User: The target is an EthD domain-containing protein from Actinomycetes, and the site is a mostly helical patch on its surface.
Target sequence: MTVSYFALYQTPDDPADFEEKYFGTHVPLVEKTPGLVENRVHRVIRQFVGKPAYHLIAELVFTSPEAMKAAFASPEWAASGENLQQWGGMELVTMFSAEPHGPGPTPG
Starting nanobody: EVQLVESGGGLVQPGRSLTLSCAASGFTFTEYVMGWYRQAPGKQRELVAAIGDSSTYYADSVKGRFTISRDNAKNSIYLQMNSLRPEDTALYYCAAFDGELFSSYWGQGTQVTVSS

The two are predicted to dock like this:
Amino acid sequence: MTVSYFALYQTPDDPADFEEKYFGTHVPLVEKTPGLVENRVHRVIRQFVGKPAYHLIAELVFTSPEAMKAAFASPEWAASGENLQQWGGMELVTMFSAEPHGPGPTPG
Amino acid sequence: EVQLVESGGGLVQPGRSLTLSCAASGFTFTEYVMGWYRQAPGKQRELVAAIGDSSTYYADSVKGRFTISRDNAKNSIYLQMNSLRPEDTALYYCAAFDGELFSSYWGQGTQVTVSS
Repeated sequence: MTVSYFALYQTPDDPADFEEKYFGTHVPLVEKTPGLVENRVHRVIRQFVGKPAYHLIAELVFTSPEAMKAAFASPEWAASGENLQQWGGMELVTMFSAEPHGPGPTPG
Repeated sequence: EVQLVESGGGLVQPGRSLTLSCAASGFTFTEYVMGWYRQAPGKQRELVAAIGDSSTYYADSVKGRFTISRDNAKNSIYLQMNSLRPEDTALYYCAAFDGELFSSYWGQGTQVTVSS
């Protein structure tokens, strides 16, 4: 069962600068994380309801909760966190893990 | 209750070596990525080296000169710093990185000054 780690970034004061730092420096470090299956990054097109306002959502997919926990204990993960701290992305982020859930098989 | 106590800093001449030590307590040592950070006056704090269970990370500026090591029996990490340069002058912090909280516990720091 796959699990995902989500990072939700609130709208920054300077979105262009944020994206330069995020895609130019942060993403390459995140992609070195051991056990990472896929890095899915979404730019928010429109937020219909809810607070706070979000700009970008990252989903990091792992094969299992154990794989994700091992990734958290890696120096590569620590390096990605340091990068986020250095340019201020940490001030904007909410992070959590989640597992996929479905209603079950759809009748044909 | 978490304590990280650095030692081994000092004044050294360029080209010399120094070993930093960090003794940790108050948490399950083997579950954390341990690391050394440094901060020079007027500069941002930067990750120098980190060590997990079976792998290490080094900043490009120190690769080949610095070696991080870990002694789980003593709840300690070390930083062997060879071929020291004036730009290595900084306050060096021991840190325990909690990957789930995406944050670190920090020591008080030990000063390394590289000057002729």
How do they meet?

Reply: All structures and binding outcomes here are computed predictions, not measurements. Numbering runs sequentially along each chain, without an antibody scheme. The binder's CDR1 and CDR2 gather around target P75, CDR3 covers a patch including target F72, W77, M90 and M95, and the framework reaches target E82 and Q86. Each mutant builds on the template, the best design so far.

User: Is the V33A mutant a poorer binder than the starting design?

Reply: No, it is predicted to bind far better and becomes the template. In CDR1, valine rests against target A73, S74 and P75. Alanine gives up P75 but forms a backbone-to-backbone hydrogen bond with target A73, perhaps because it allows a closer approach. Binder S55 trades target P75 for a hydrogen bond to E76, while binder Q44 loses its bond to target Q86.

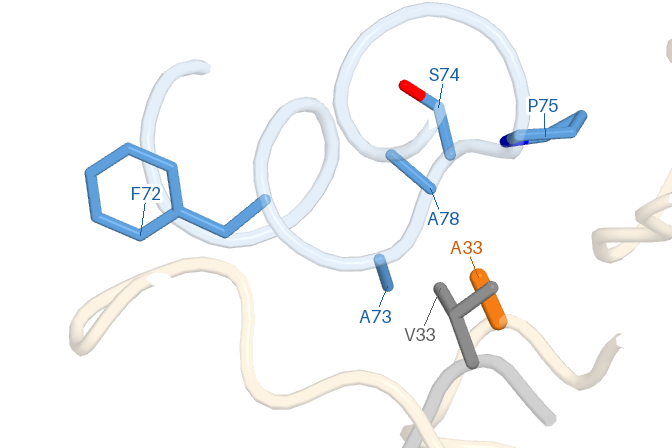
V33A beside target A73, S74 and P75, with the old side chain gray, the new one orange and target residues blue. Throughout, dashed lines are the polar contacts of just the one model drawn; the description keeps to bonds found in a majority of the models.

User: For binding, is G52A an improvement or a regression?

Reply: A large predicted regression. This CDR2 glycine only grazes target A73 and P75, and with alanine the binder cannot be placed reliably. The loop may need glycine's flexibility or lack room for a methyl group.

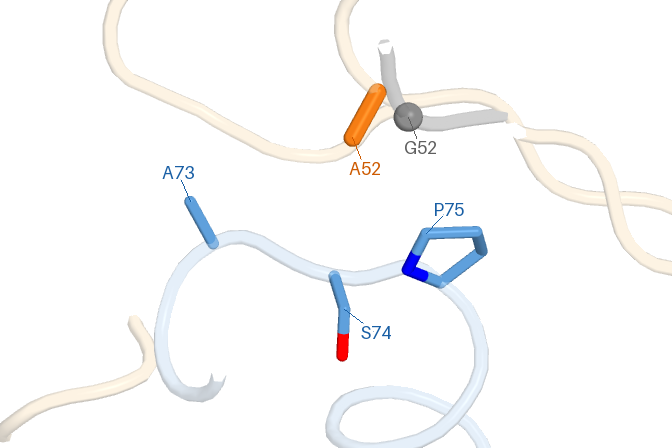
G52A near target A73, S74 and P75.

User: Is A33Y deleterious to binding?

Reply: Yes, severely so in the prediction. Alanine sits against target A73 and S74, whereas tyrosine yields no trustworthy complex. Its ring probably cannot fit where the backbones meet.

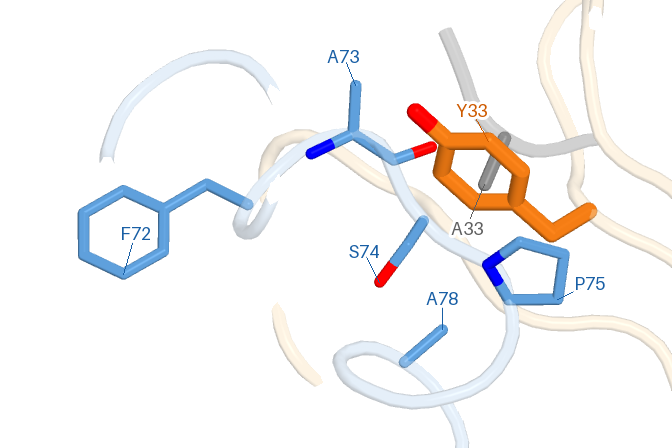
A33Y with target A73, S74 and P75.

User: In which direction does I51V push binding?

Reply: Nowhere; predicted binding stays about level, and the template keeps I51. Both side chains in this CDR2 position merely brush target P75, so trimming one carbon apparently costs little.

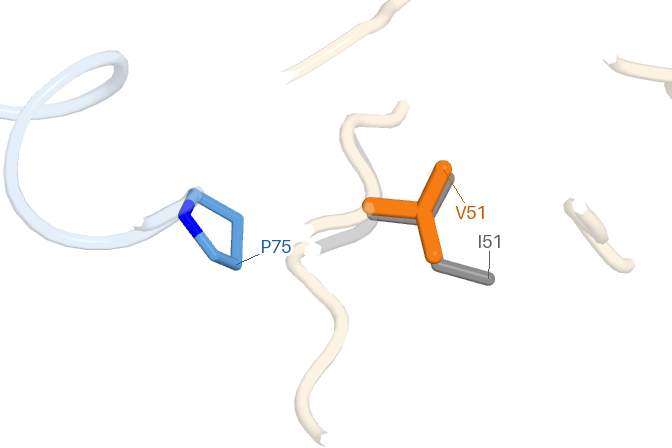
I51V near target P75.

User: Rate F97K as positive, negative or null for affinity.

Reply: Positive, by prediction, and K97 joins the template. In CDR3, phenylalanine lies against target W77 and A78, while lysine keeps only A78. That lost contact does not explain the gain, though a positive charge may suit the nearby target E82.

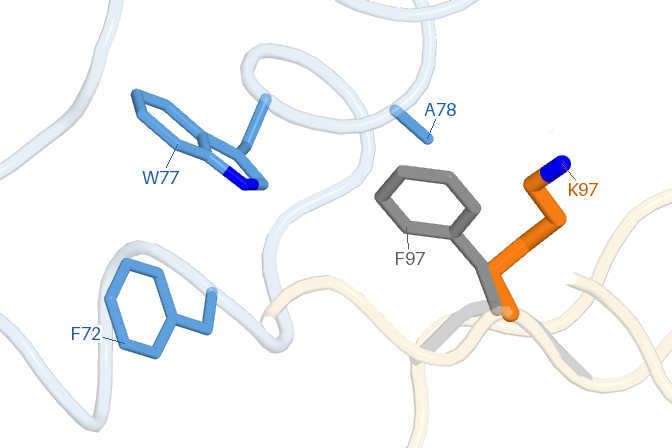
F97K with target F72, W77 and A78.

User: What's S55G likely to do to binding?

Reply: Likely nothing: it is modelled on par, and serine stays. This CDR2 swap removes the hydrogen bond to target E76, leaving a faint touch on P75, and binder A33 loses target S74. The serine's bond therefore seems dispensable.

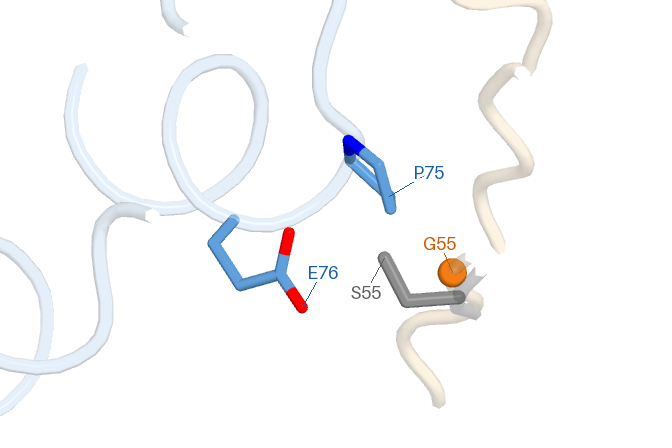
S55G beside target P75 and E76.

User: Is G99I a poorer binder than the template?

Reply: Yes, it is predicted to be far poorer. The backbone of this CDR3 glycine hydrogen-bonds to target W77, whereas isoleucine leans on target F72 instead. Binder K97, E100 and F102 lose target A78, F72 and G81 respectively, suggesting that the loop is displaced.

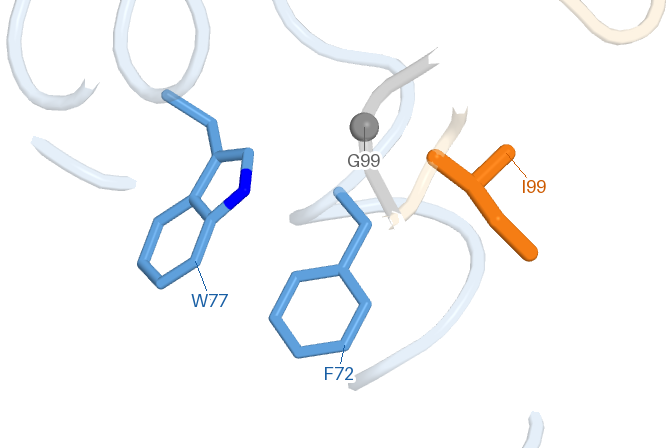
G99I with target F72 and W77.

User: Is I51F an improvement or a regression over the template?

Reply: A steep regression in modelled binding. Isoleucine hardly reaches target P75, and phenylalanine leaves the binding arrangement uncertain. The ring may disturb the binder's own packing beneath CDR2.

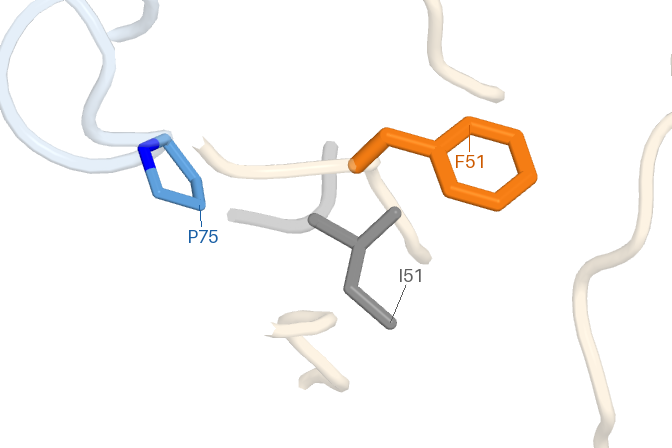
I51F near target P75.

User: Is A33K deleterious to binding?

Reply: Yes, it is expected to be highly deleterious. Alanine's close fit against target A73 and S74 gives way to no dependable complex. As with tyrosine, size is the likely problem.

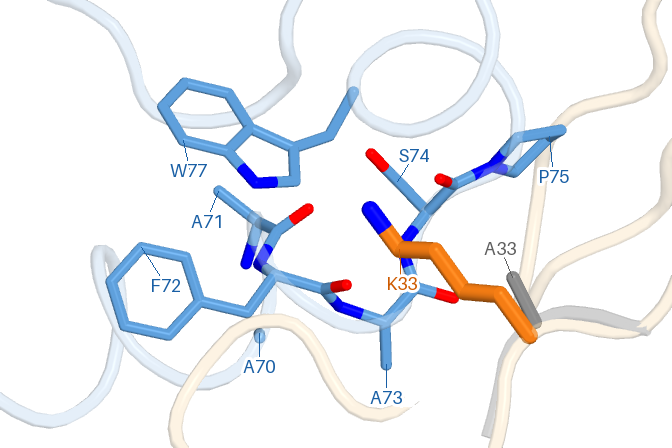
A33K laid onto the earlier design's pose, with target F72, A73, S74 and P75.

User: Which way does E100V push binding?

Reply: Sharply downward, in the prediction. This CDR3 glutamate rests on target F72, and with valine no convincing placement emerges. Valine's branching near the backbone may distort the loop, but the contacts do not settle the cause.

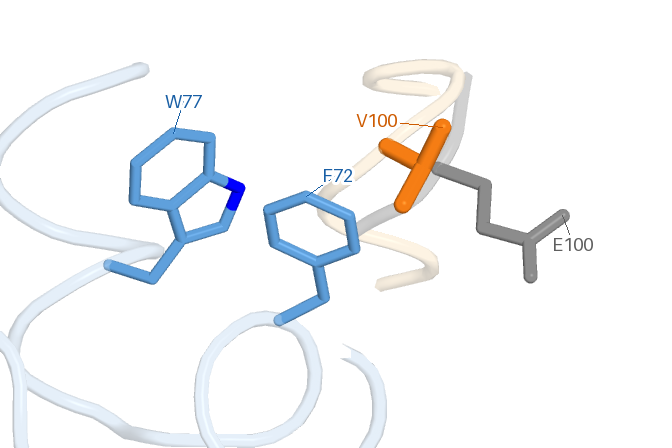
E100V beside target F72 and W77.

User: Rate A33V as positive, negative or null for affinity.

Reply: Negative, as computed. Restoring valine recovers contact with target P75 but sacrifices the backbone hydrogen bond to target A73. This supports the idea that closeness matters more here than extra hydrophobic surface.

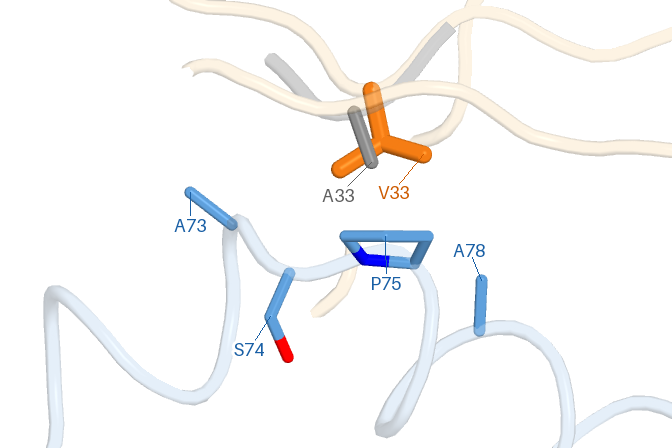
A33V with target A73, S74, P75 and A78.

User: What's S55Q likely to do to binding?

Reply: It is predicted to diminish it greatly. Glutamine settles against target P75 instead of bonding to E76, and binder A33 loses both its bond to target A73 and its contact with S74. Since glycine is tolerated, added bulk is a likelier cause than the missing serine bond.

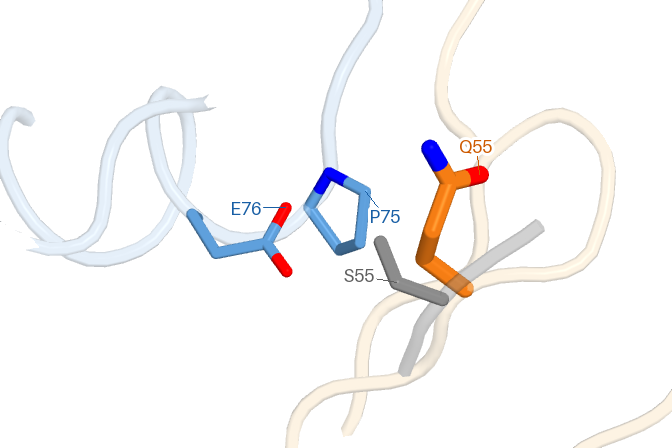
S55Q beside target P75 and E76.

User: Is E31I a poorer binder than the template?

Reply: Yes, it is modelled as poorer. Either residue at this CDR1 position only skims target A73, yet with isoleucine, binder A33 loses its bond to target A73 and its contact with S74. The effect may be indirect, through a shift in CDR1.

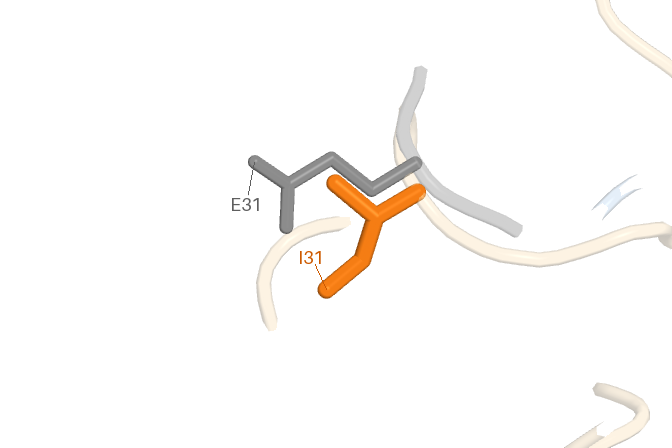
E31I, with no target residue close enough to be drawn.

User: In terms of binding, is Y57M an improvement or a regression?

Reply: A predicted improvement, and M57 enters the template. In CDR2, methionine keeps tyrosine's contacts with target P75 and A79 and adds E76. Binder E31 gains a salt bridge to target K69, and binder K97 reaches target E82. Meanwhile, binder A33, L47 and A50 lose packing against target A73, E82 and P75 respectively. The slimmer, flexible side chain may let the whole interface resettle.

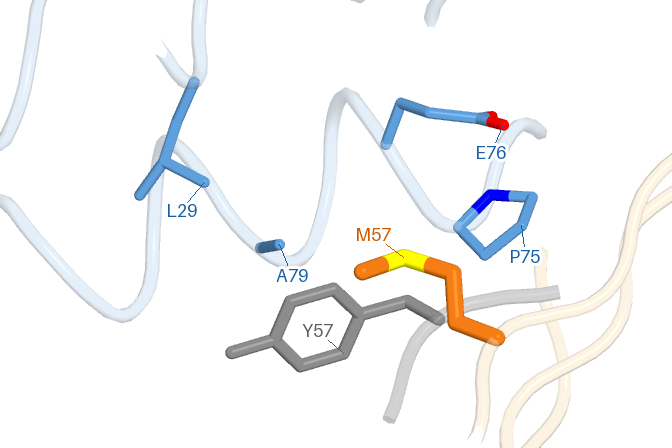
Y57M with target P75, E76 and A79.

User: Is G99I deleterious on this template?

Reply: Yes, again strongly so in the prediction. Where glycine bonds to target W77, isoleucine now gives no reliable complex at all. M57 apparently does nothing to make room for it.

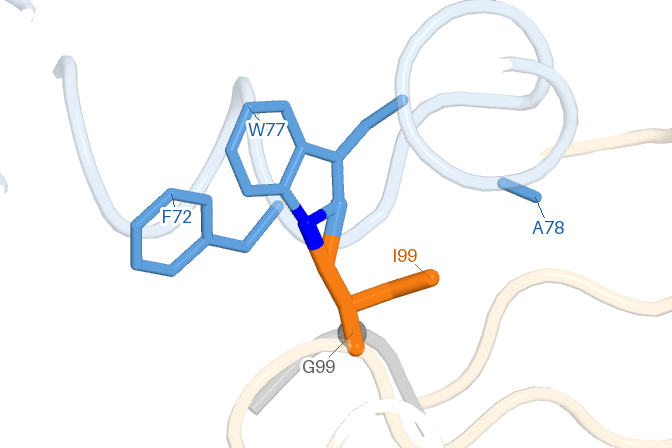
G99I with target F72, W77 and A78.

User: In which direction does S55V push binding?

Reply: Downward, as modelled. Valine exchanges the hydrogen bond to target E76 for contact with P75. As with glutamine, a side chain larger than serine seems to fit poorly.

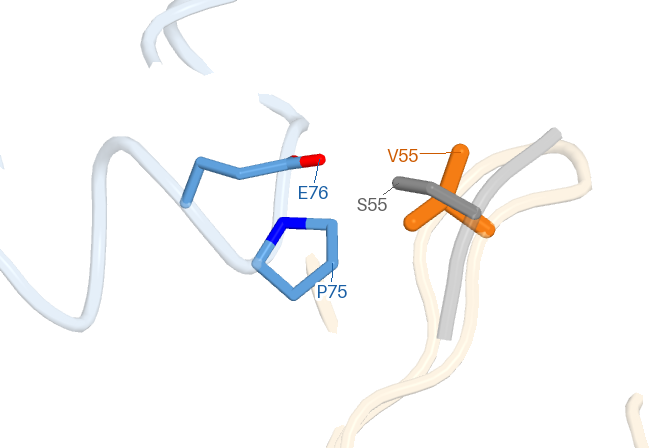
S55V beside target P75 and E76.

User: Rate I51Y as positive, negative or null for affinity.

Reply: Negative, by prediction. Tyrosine, like isoleucine, scarcely meets target P75. However, binder A33 loses its bond to target A73 and its contact with S74, and binder M57 leaves target A79. An aromatic ring here may unsettle both CDR1 and CDR2.

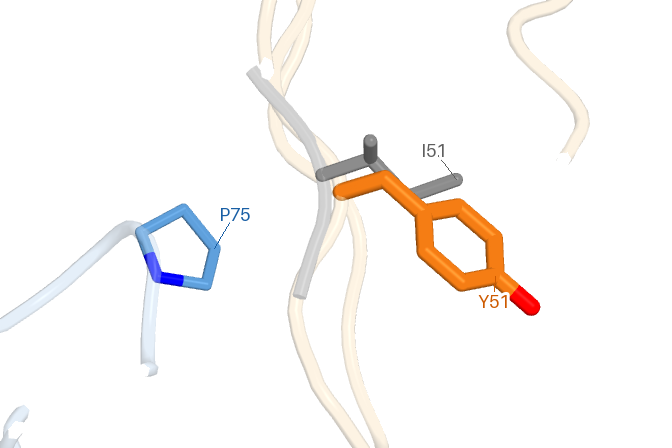
I51Y near target P75.

User: What's G99S likely to do to binding?

Reply: It is expected to weaken it drastically. Like isoleucine, serine touches target F72 and forfeits the backbone bond to W77. Since even a small side chain does this, the loop may need a shape that only glycine readily adopts.

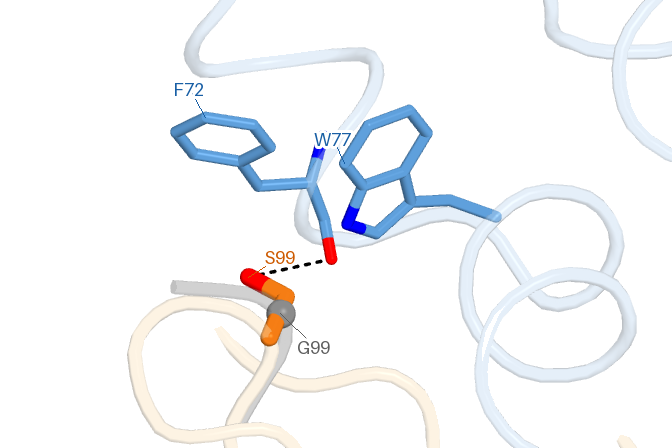
G99S with target F72 and W77.

User: Which design comes out best overall?

Reply: V33A+F97K+Y57M, which is predicted to bind far better than the start and has a confidently modelled interface.
Final sequence: EVQLVESGGGLVQPGRSLTLSCAASGFTFTEYAMGWYRQAPGKQRELVAAIGDSSTMYADSVKGRFTISRDNAKNSIYLQMNSLRPEDTALYYCAAKDGELFSSYWGQGTQVTVSS

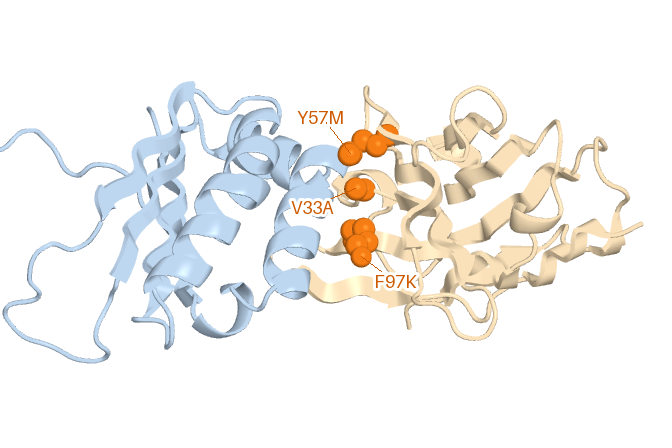
The whole final complex, with the target pale blue, the binder pale orange and the side chains of V33A+F97K+Y57M as orange spheres.

User: What does this target want from a binder?

Reply: The predictions favor a close approach to target A73 through E76. That means alanine at binder position 33, whose backbone bonds to target A73, glycine at 52, serine or glycine at 55, and isoleucine or valine at 51. Methionine suits binder position 57, where it spans target P75, E76 and A79.

In CDR3, they favor G99 bonding to target W77 and E100 resting on target F72. Binder F102, never swapped, covers target W77, M90 and M95. Complementary charges complete the final interface: binder E31 forms a salt bridge with target K69, and binder K97 forms one with target E82, which also hydrogen-bonds to binder Y37.

The predictions argue against larger side chains at binder positions 33, 52, 55 and 99, aromatic rings at 51, and branched hydrophobic replacements for E31 or E100.